The target is an endonuclease from Bdellovibrio.

Target sequence: MIKYYQLKCCHLLGQRVKTPFAEVDLLFKTPRQTLLMVEVKTTNLSDFQPFRITKKQKARLVRAMLFLAARWDVLVEIHWAFVTKDGEITVFEDISD

Starting binder: QRHYEFGGVTVDVYRRPDDPDAFELVLRRENGRPRRFNVTMEEEELRRILAELAPAVSAIDLQ

This is the structural model for those sequences.
Amino acid sequence: MIKYYQLKCCHLLGQRVKTPFAEVDLLFKTPRQTLLMVEVKTTNLSDFQPFRITKKQKARLVRAMLFLAARWDVLVEIHWAFVTKDGEITVFEDISD
Amino acid sequence: QRHYEFGGVTVDVYRRPDDPDAFELVLRRENGRPRRFNVTMEEEELRRILAELAPAVSAIDLQ
């Protein structure tokens, strides 16, 4: 997963980064100078179910997102990265669905 | 529209007209550029998030 984002010119800032609200799986600085929070999930692509994200997990990540934005005065993005057992990666960038 | 203020940070919350659970947040640090976020969640959950944000911001200072 880290190399996938590094090929997109994102710079890894940390793994399992702790905030008061959530532990962020991967944190990057993007080429647009935004912060990117990535949550990594294992899935089977043939049985794709984008709604496997719980309301509780979403709320925790939104709390962490707003905390980082307030602390660093920066836009923060959230990606949901689903990884199959074959190593295929599907990324969702919209936290509303 | 709701307004939250804590530790030199303000957050304005606007309900989007297309979805009752969709909100736009406009976050500003003092003299900073506004940062806009779109979230979809139950309004009560969003209110809890914003109420808890203020103490966490004041508890962590990494600068």

Every structure and outcome here is a computed prediction, and no affinity has been measured.

## Mutant 1: Asp61→Tyr

Asp61→Tyr is flagged for a predicted loss of affinity. Asp61 sits in a binder loop with no steady hold on the target, yet with tyrosine there the binder cannot be placed reliably. The contacts don't explain why.

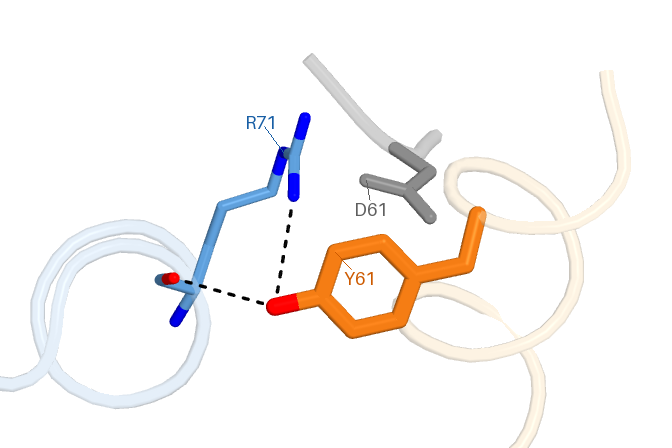
Asp61→Tyr near target Arg71, with the old side chain in gray, the new one in orange and the target in blue. In every panel, a dashed line is a polar contact in that particular model; only those that persist from model to model count as bonds in the text.

## Mutant 2: Glu52→Leu

With Glu52→Leu, the binder is predicted to be far poorer than the working design. Glu52, on the binder's helix, forms a salt bridge with target Arg63. Leucine has no charge to offer that arginine, a likely reason the modeled complex becomes uncertain.

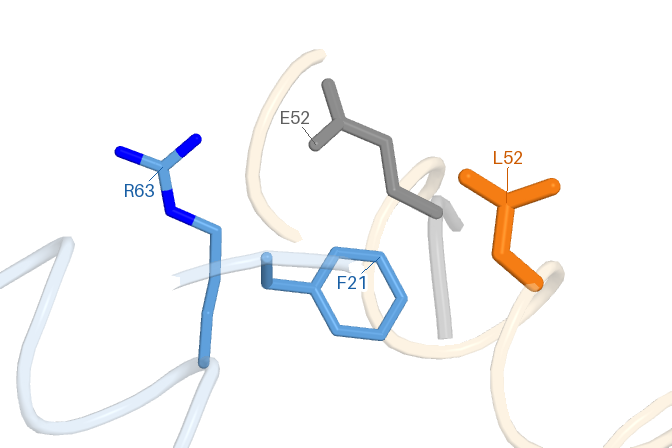
Glu52→Leu beside target Phe21 and Arg63.

## Mutant 3: Arg29→Ala

The swap modeled here is Arg29→Ala, and it appears to impair binding. From the binder's third strand, Arg29 hydrogen-bonds to the backbone of target Arg71 and lies against target Asp73. Alanine has neither the reach nor the side-chain donors for that job, and no dependable binding mode emerges.

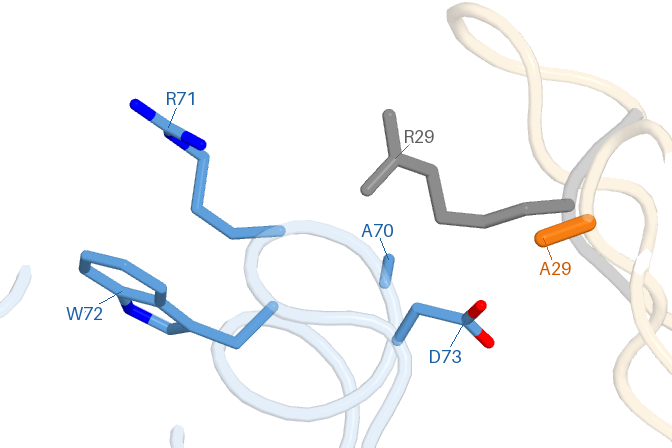
Arg29→Ala, laid onto the earlier design's pose, with target Ala70, Arg71, Trp72 and Asp73.

## Mutant 4: Val9→Met and Gln63→Asp

The mutant with Val9→Met and Gln63→Asp behaves as a weaker binder in the prediction. Val9, on the binder's second strand, touches target Ala70, while the binder's terminal Gln63 has no regular partner. The new interface is too uncertain to read, and neither swap can be blamed alone.

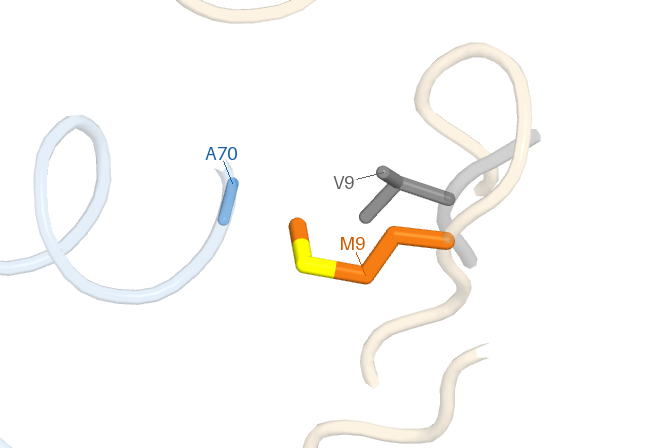
Val9→Met next to target Ala70.

## Mutant 5: Leu53→Arg

For Leu53→Arg, predicted binding goes down. Leu53 on the binder's helix nestles against target Phe21, Leu66 and Phe67. Burying a charge in that greasy patch is probably costly, and the mutant finds no convincing position on the target.

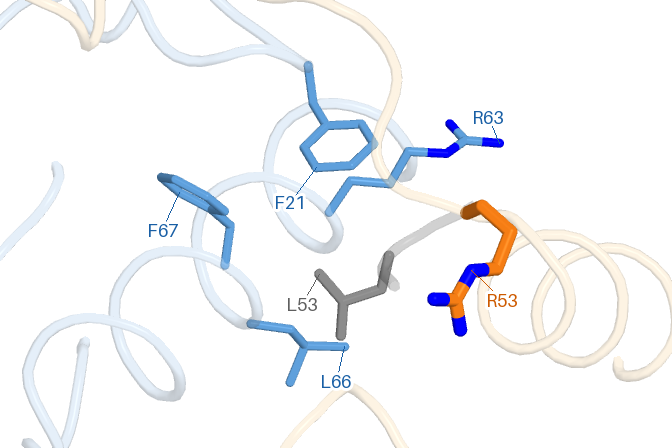
Leu53→Arg, laid onto the earlier design's pose, with target Phe21, Arg63, Leu66 and Phe67.

## Mutant 6: Glu52→Asp

Glu52→Asp is flagged for a large predicted gain in affinity. Aspartate keeps the salt bridge to target Arg63 and also rests against that residue. Taken with the leucine result, this suggests that the negative charge matters and that a side chain one carbon shorter places it better. This becomes the working design.

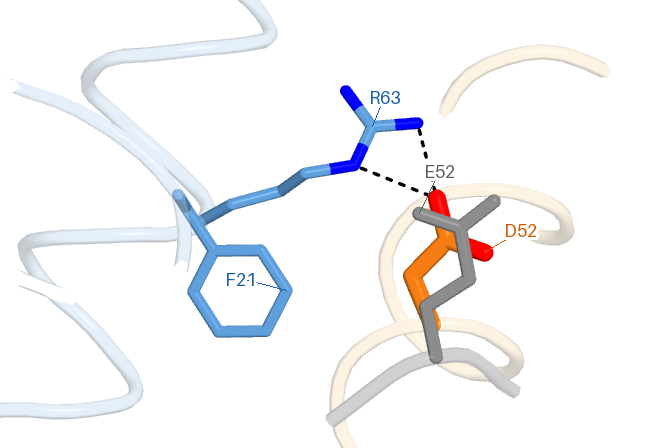
Glu52→Asp beside target Phe21 and Arg63.

## Mutant 7: Arg29→Ser and Ala56→Val

With Arg29→Ser and Ala56→Val, expect a far poorer binder than the working design. Binder Arg29 now hydrogen-bonds to the backbone of target Ala70 and Arg71, and Ala56 on the binder's helix fits against target Phe21 and Phe67. Serine may fall short of that backbone and valine may crowd the rings, but the mutant's placement is unreliable and the effects can't be separated.

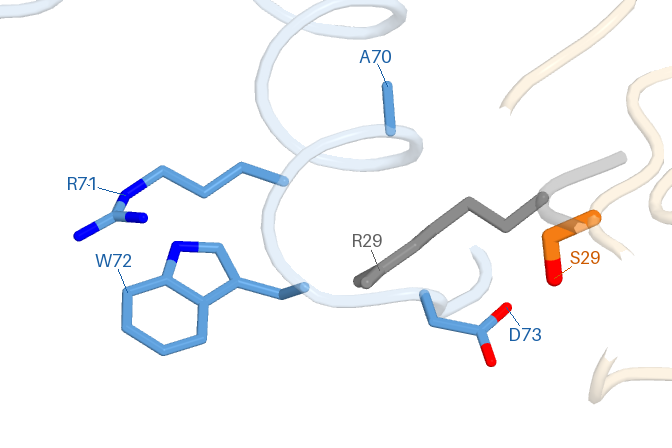
Arg29→Ser, laid onto the earlier design's pose, with target Ala70, Arg71, Trp72 and Asp73.

## Mutant 8: Phe37→His

Here the model carries Phe37→His, which appears to weaken binding. Phe37, on the binder's fourth strand, covers target Met65, Leu66, Ala69, Leu75 and Val76. Histidine keeps Met65 and Leu75 and hydrogen-bonds to the Val76 backbone, but lets go of Leu66 and Ala69.

Packing is also lost between binder Leu27 and target Ala70, binder Arg35 and target Leu75, and binder Asp52 and target Arg63. The hydrogen bond seems a poor trade for a larger, nonpolar ring.

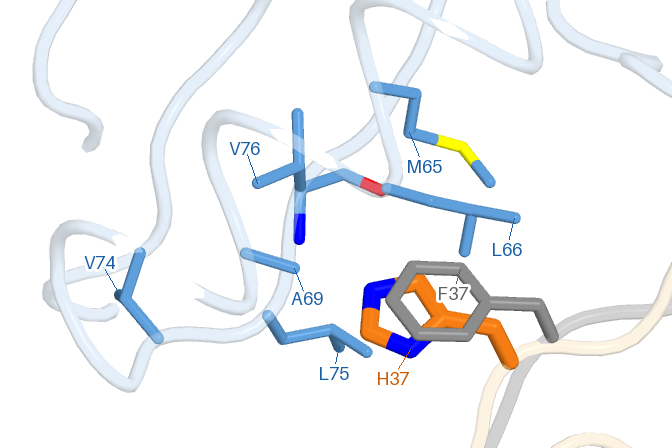
Phe37→His among target Met65, Leu66, Ala69, Val74, Leu75 and Val76.

## Mutant 9: Leu27→Met and Ile49→Val

The mutant with Leu27→Met and Ile49→Val behaves as an improved binder in the prediction. On the binder's third strand, methionine meets target Leu66, Ala69 and Ala70, just as leucine does. On its helix, valine stays against target Arg63 but gives up isoleucine's contact with target Ala59 and Val62. The contacts don't explain the gain, and this mutant alone can't assign credit. Both swaps join the working design.

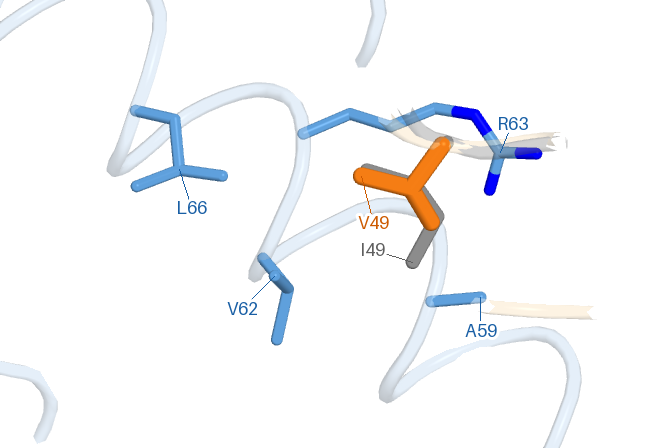
Ile49→Val facing target Ala59, Val62, Arg63 and Leu66.

## Mutant 10: Arg36→Leu and Val49→Glu

For Arg36→Leu with Val49→Glu, predicted binding drops sharply. Arg36, on the binder's fourth strand, only grazes target Leu75, while binder Val49 leans on target Arg63. A glutamate might pair with that arginine, but it could also repel binder Glu45 and Asp52, which already do so. With no trustworthy structure for the mutant, either swap could be responsible.

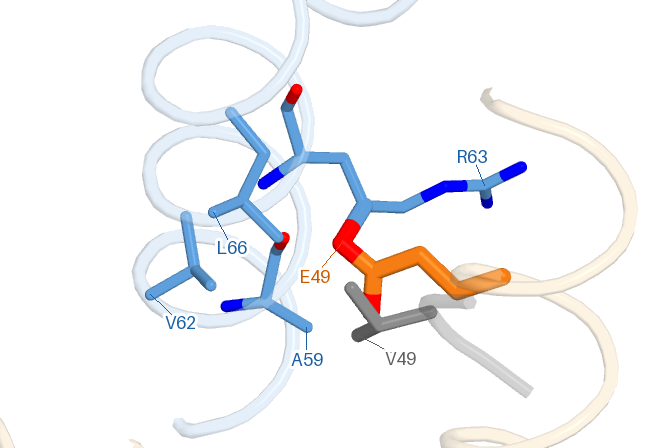
Val49→Glu facing target Ala59, Val62, Arg63 and Leu66.

## Mutant 11: Leu50→Ile

Leu50→Ile is flagged as making little difference to predicted affinity. Leu50 on the binder's helix just brushes target Leu66, and isoleucine makes no lasting contact, so there seems little at stake. The working design keeps leucine.

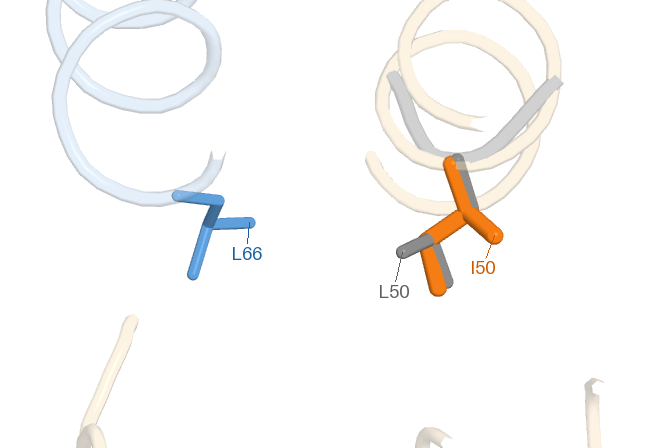
Leu50→Ile near target Leu66.

## Mutant 12: Val49→Ile

With Val49→Ile, the binder is predicted to be poorer than the working design. Isoleucine keeps target Arg63 and regains target Ala59 and Val62, so touching more of the target is no guarantee of improvement. Because binder Met27 stays, this reversal shows that valine itself helps in this background, perhaps by letting the helix sit more comfortably.

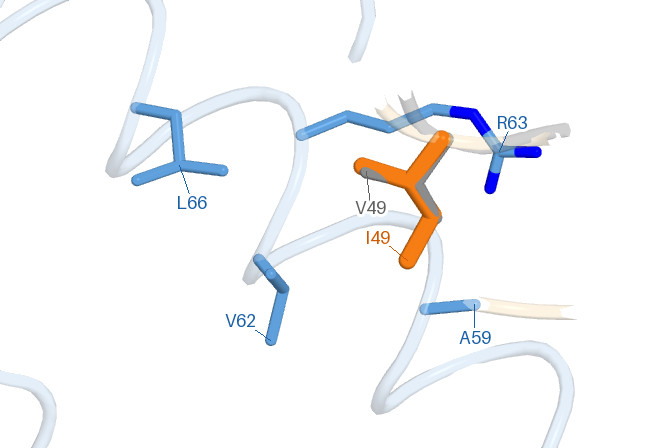
Val49→Ile facing target Ala59, Val62, Arg63 and Leu66.

## Mutant 13: Val49→Ser

The modeled swap is Val49→Ser, and it appears to hurt binding. Serine stays against target Arg63 and adds a hydrogen bond to it, while binder Met41 picks up target Ala59. Those additions evidently don't make up for losing valine. Alongside the isoleucine and glutamate mutants, this suggests the position suits a side chain both compact and nonpolar.

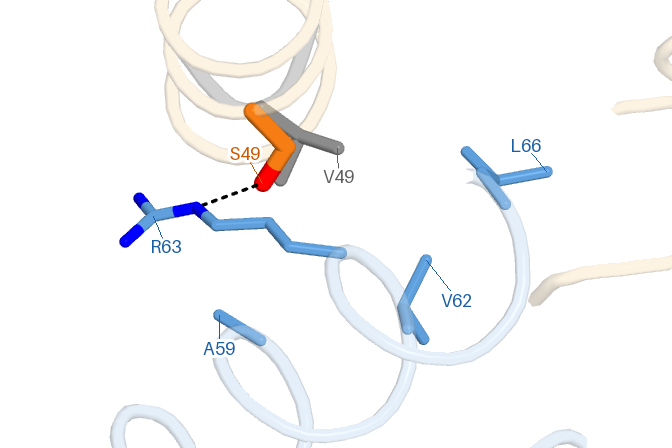
Val49→Ser facing target Ala59, Val62, Arg63 and Leu66.

## Mutant 14: Phe37→Val and Ala56→Thr

The mutant with Phe37→Val and Ala56→Thr behaves as a severely compromised binder in the prediction. Binder Phe37 spans target Met65, Leu66, Ala69 and Leu75, and binder Ala56 tucks against target Pro20, Phe21 and Phe67. Valine probably underfills the first patch, while threonine brings bulk and a hydroxyl to the second. The mutant's binding mode is unresolved, as is each swap's share of the loss.

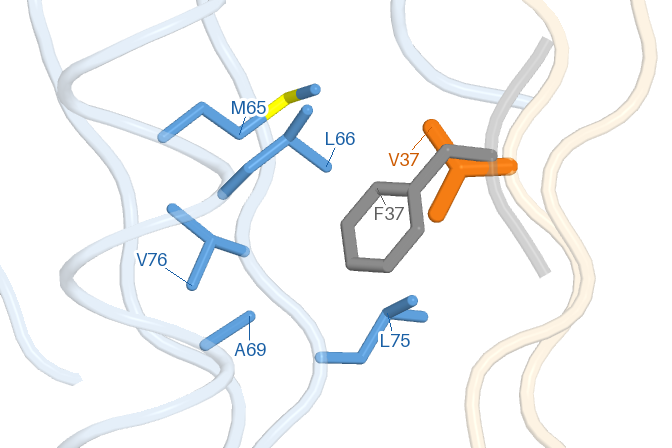
Phe37→Val, laid onto the earlier design's pose, with target Met65, Leu66, Ala69, Leu75 and Val76.

## Mutant 15: Asp52→Pro

For Asp52→Pro, computed binding falls steeply. Proline still touches target Arg63 but cannot form the salt bridge, and binder Glu45 loses its bridge to that arginine too. New contacts appear, from binder Val9 to target Ala70, binder Val49 to target Ala59, and a backbone hydrogen bond from binder Arg48 to target Arg63. The lost charge pairing likely outweighs them, and proline may also distort the helix.

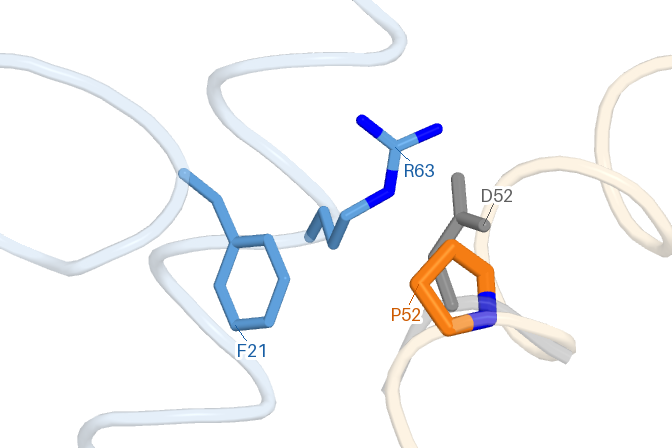
Asp52→Pro beside target Phe21 and Arg63.

## Mutant 16: Ile60→Leu

Ile60→Leu is flagged for a predicted gain in affinity. At the end of the binder's helix, both side chains lie against target Phe67 and Arg71, so the contacts don't distinguish them. Leucine branches farther from the backbone and generally suits helices better, which may be the reason. The swap is kept.

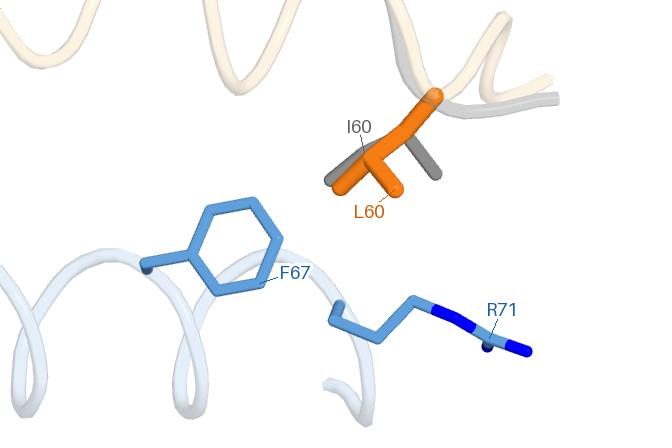
Ile60→Leu against target Phe67 and Arg71.

## What this target wants from a binder

The best design overall is mutant 16, which carries Leu27→Met, Ile49→Val, Glu52→Asp and Ile60→Leu. It is predicted to bind far better than the starting binder, and its interface is modeled with confidence.

Final binder: QRHYEFGGVTVDVYRRPDDPDAFELVMRRENGRPRRFNVTMEEEELRRVLADLAPAVSALDLQ

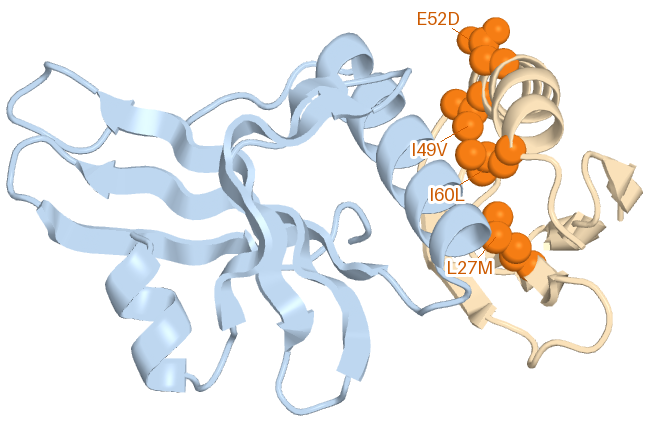
The whole final complex, with the target in pale blue, the binder in pale orange and the side chains that differ from the start as orange spheres.

The predictions favor a nonpolar face over the target's helical Met65, Leu66, Phe67, Ala69 and Ala70 and its loop residues Phe21 and Leu75. The binder supplies an aromatic ring at 37, leucines at 53 and 60, and support from Leu25, Met27 and Val57. A small alanine at 56 looks prudent, although it is only changed alongside other swaps.

Around target Arg63, they favor a short acidic side chain at binder position 52, backed by Glu45, with a compact valine at 49. Binder position 29 appears to need a long hydrogen-bond donor that reaches the backbone of target Ala70 and Arg71. Salt bridges from binder Arg35 to target Asp73 and binder Glu42 to target Lys55 also appear in the model, though no swap tests them.

On the binder, the predictions argue against removing the charge at 52, shortening Arg29, replacing Phe37 with something smaller or more polar, putting a positive charge at 53, or making 49 bulkier or polar, even when the swap adds a contact or a hydrogen bond.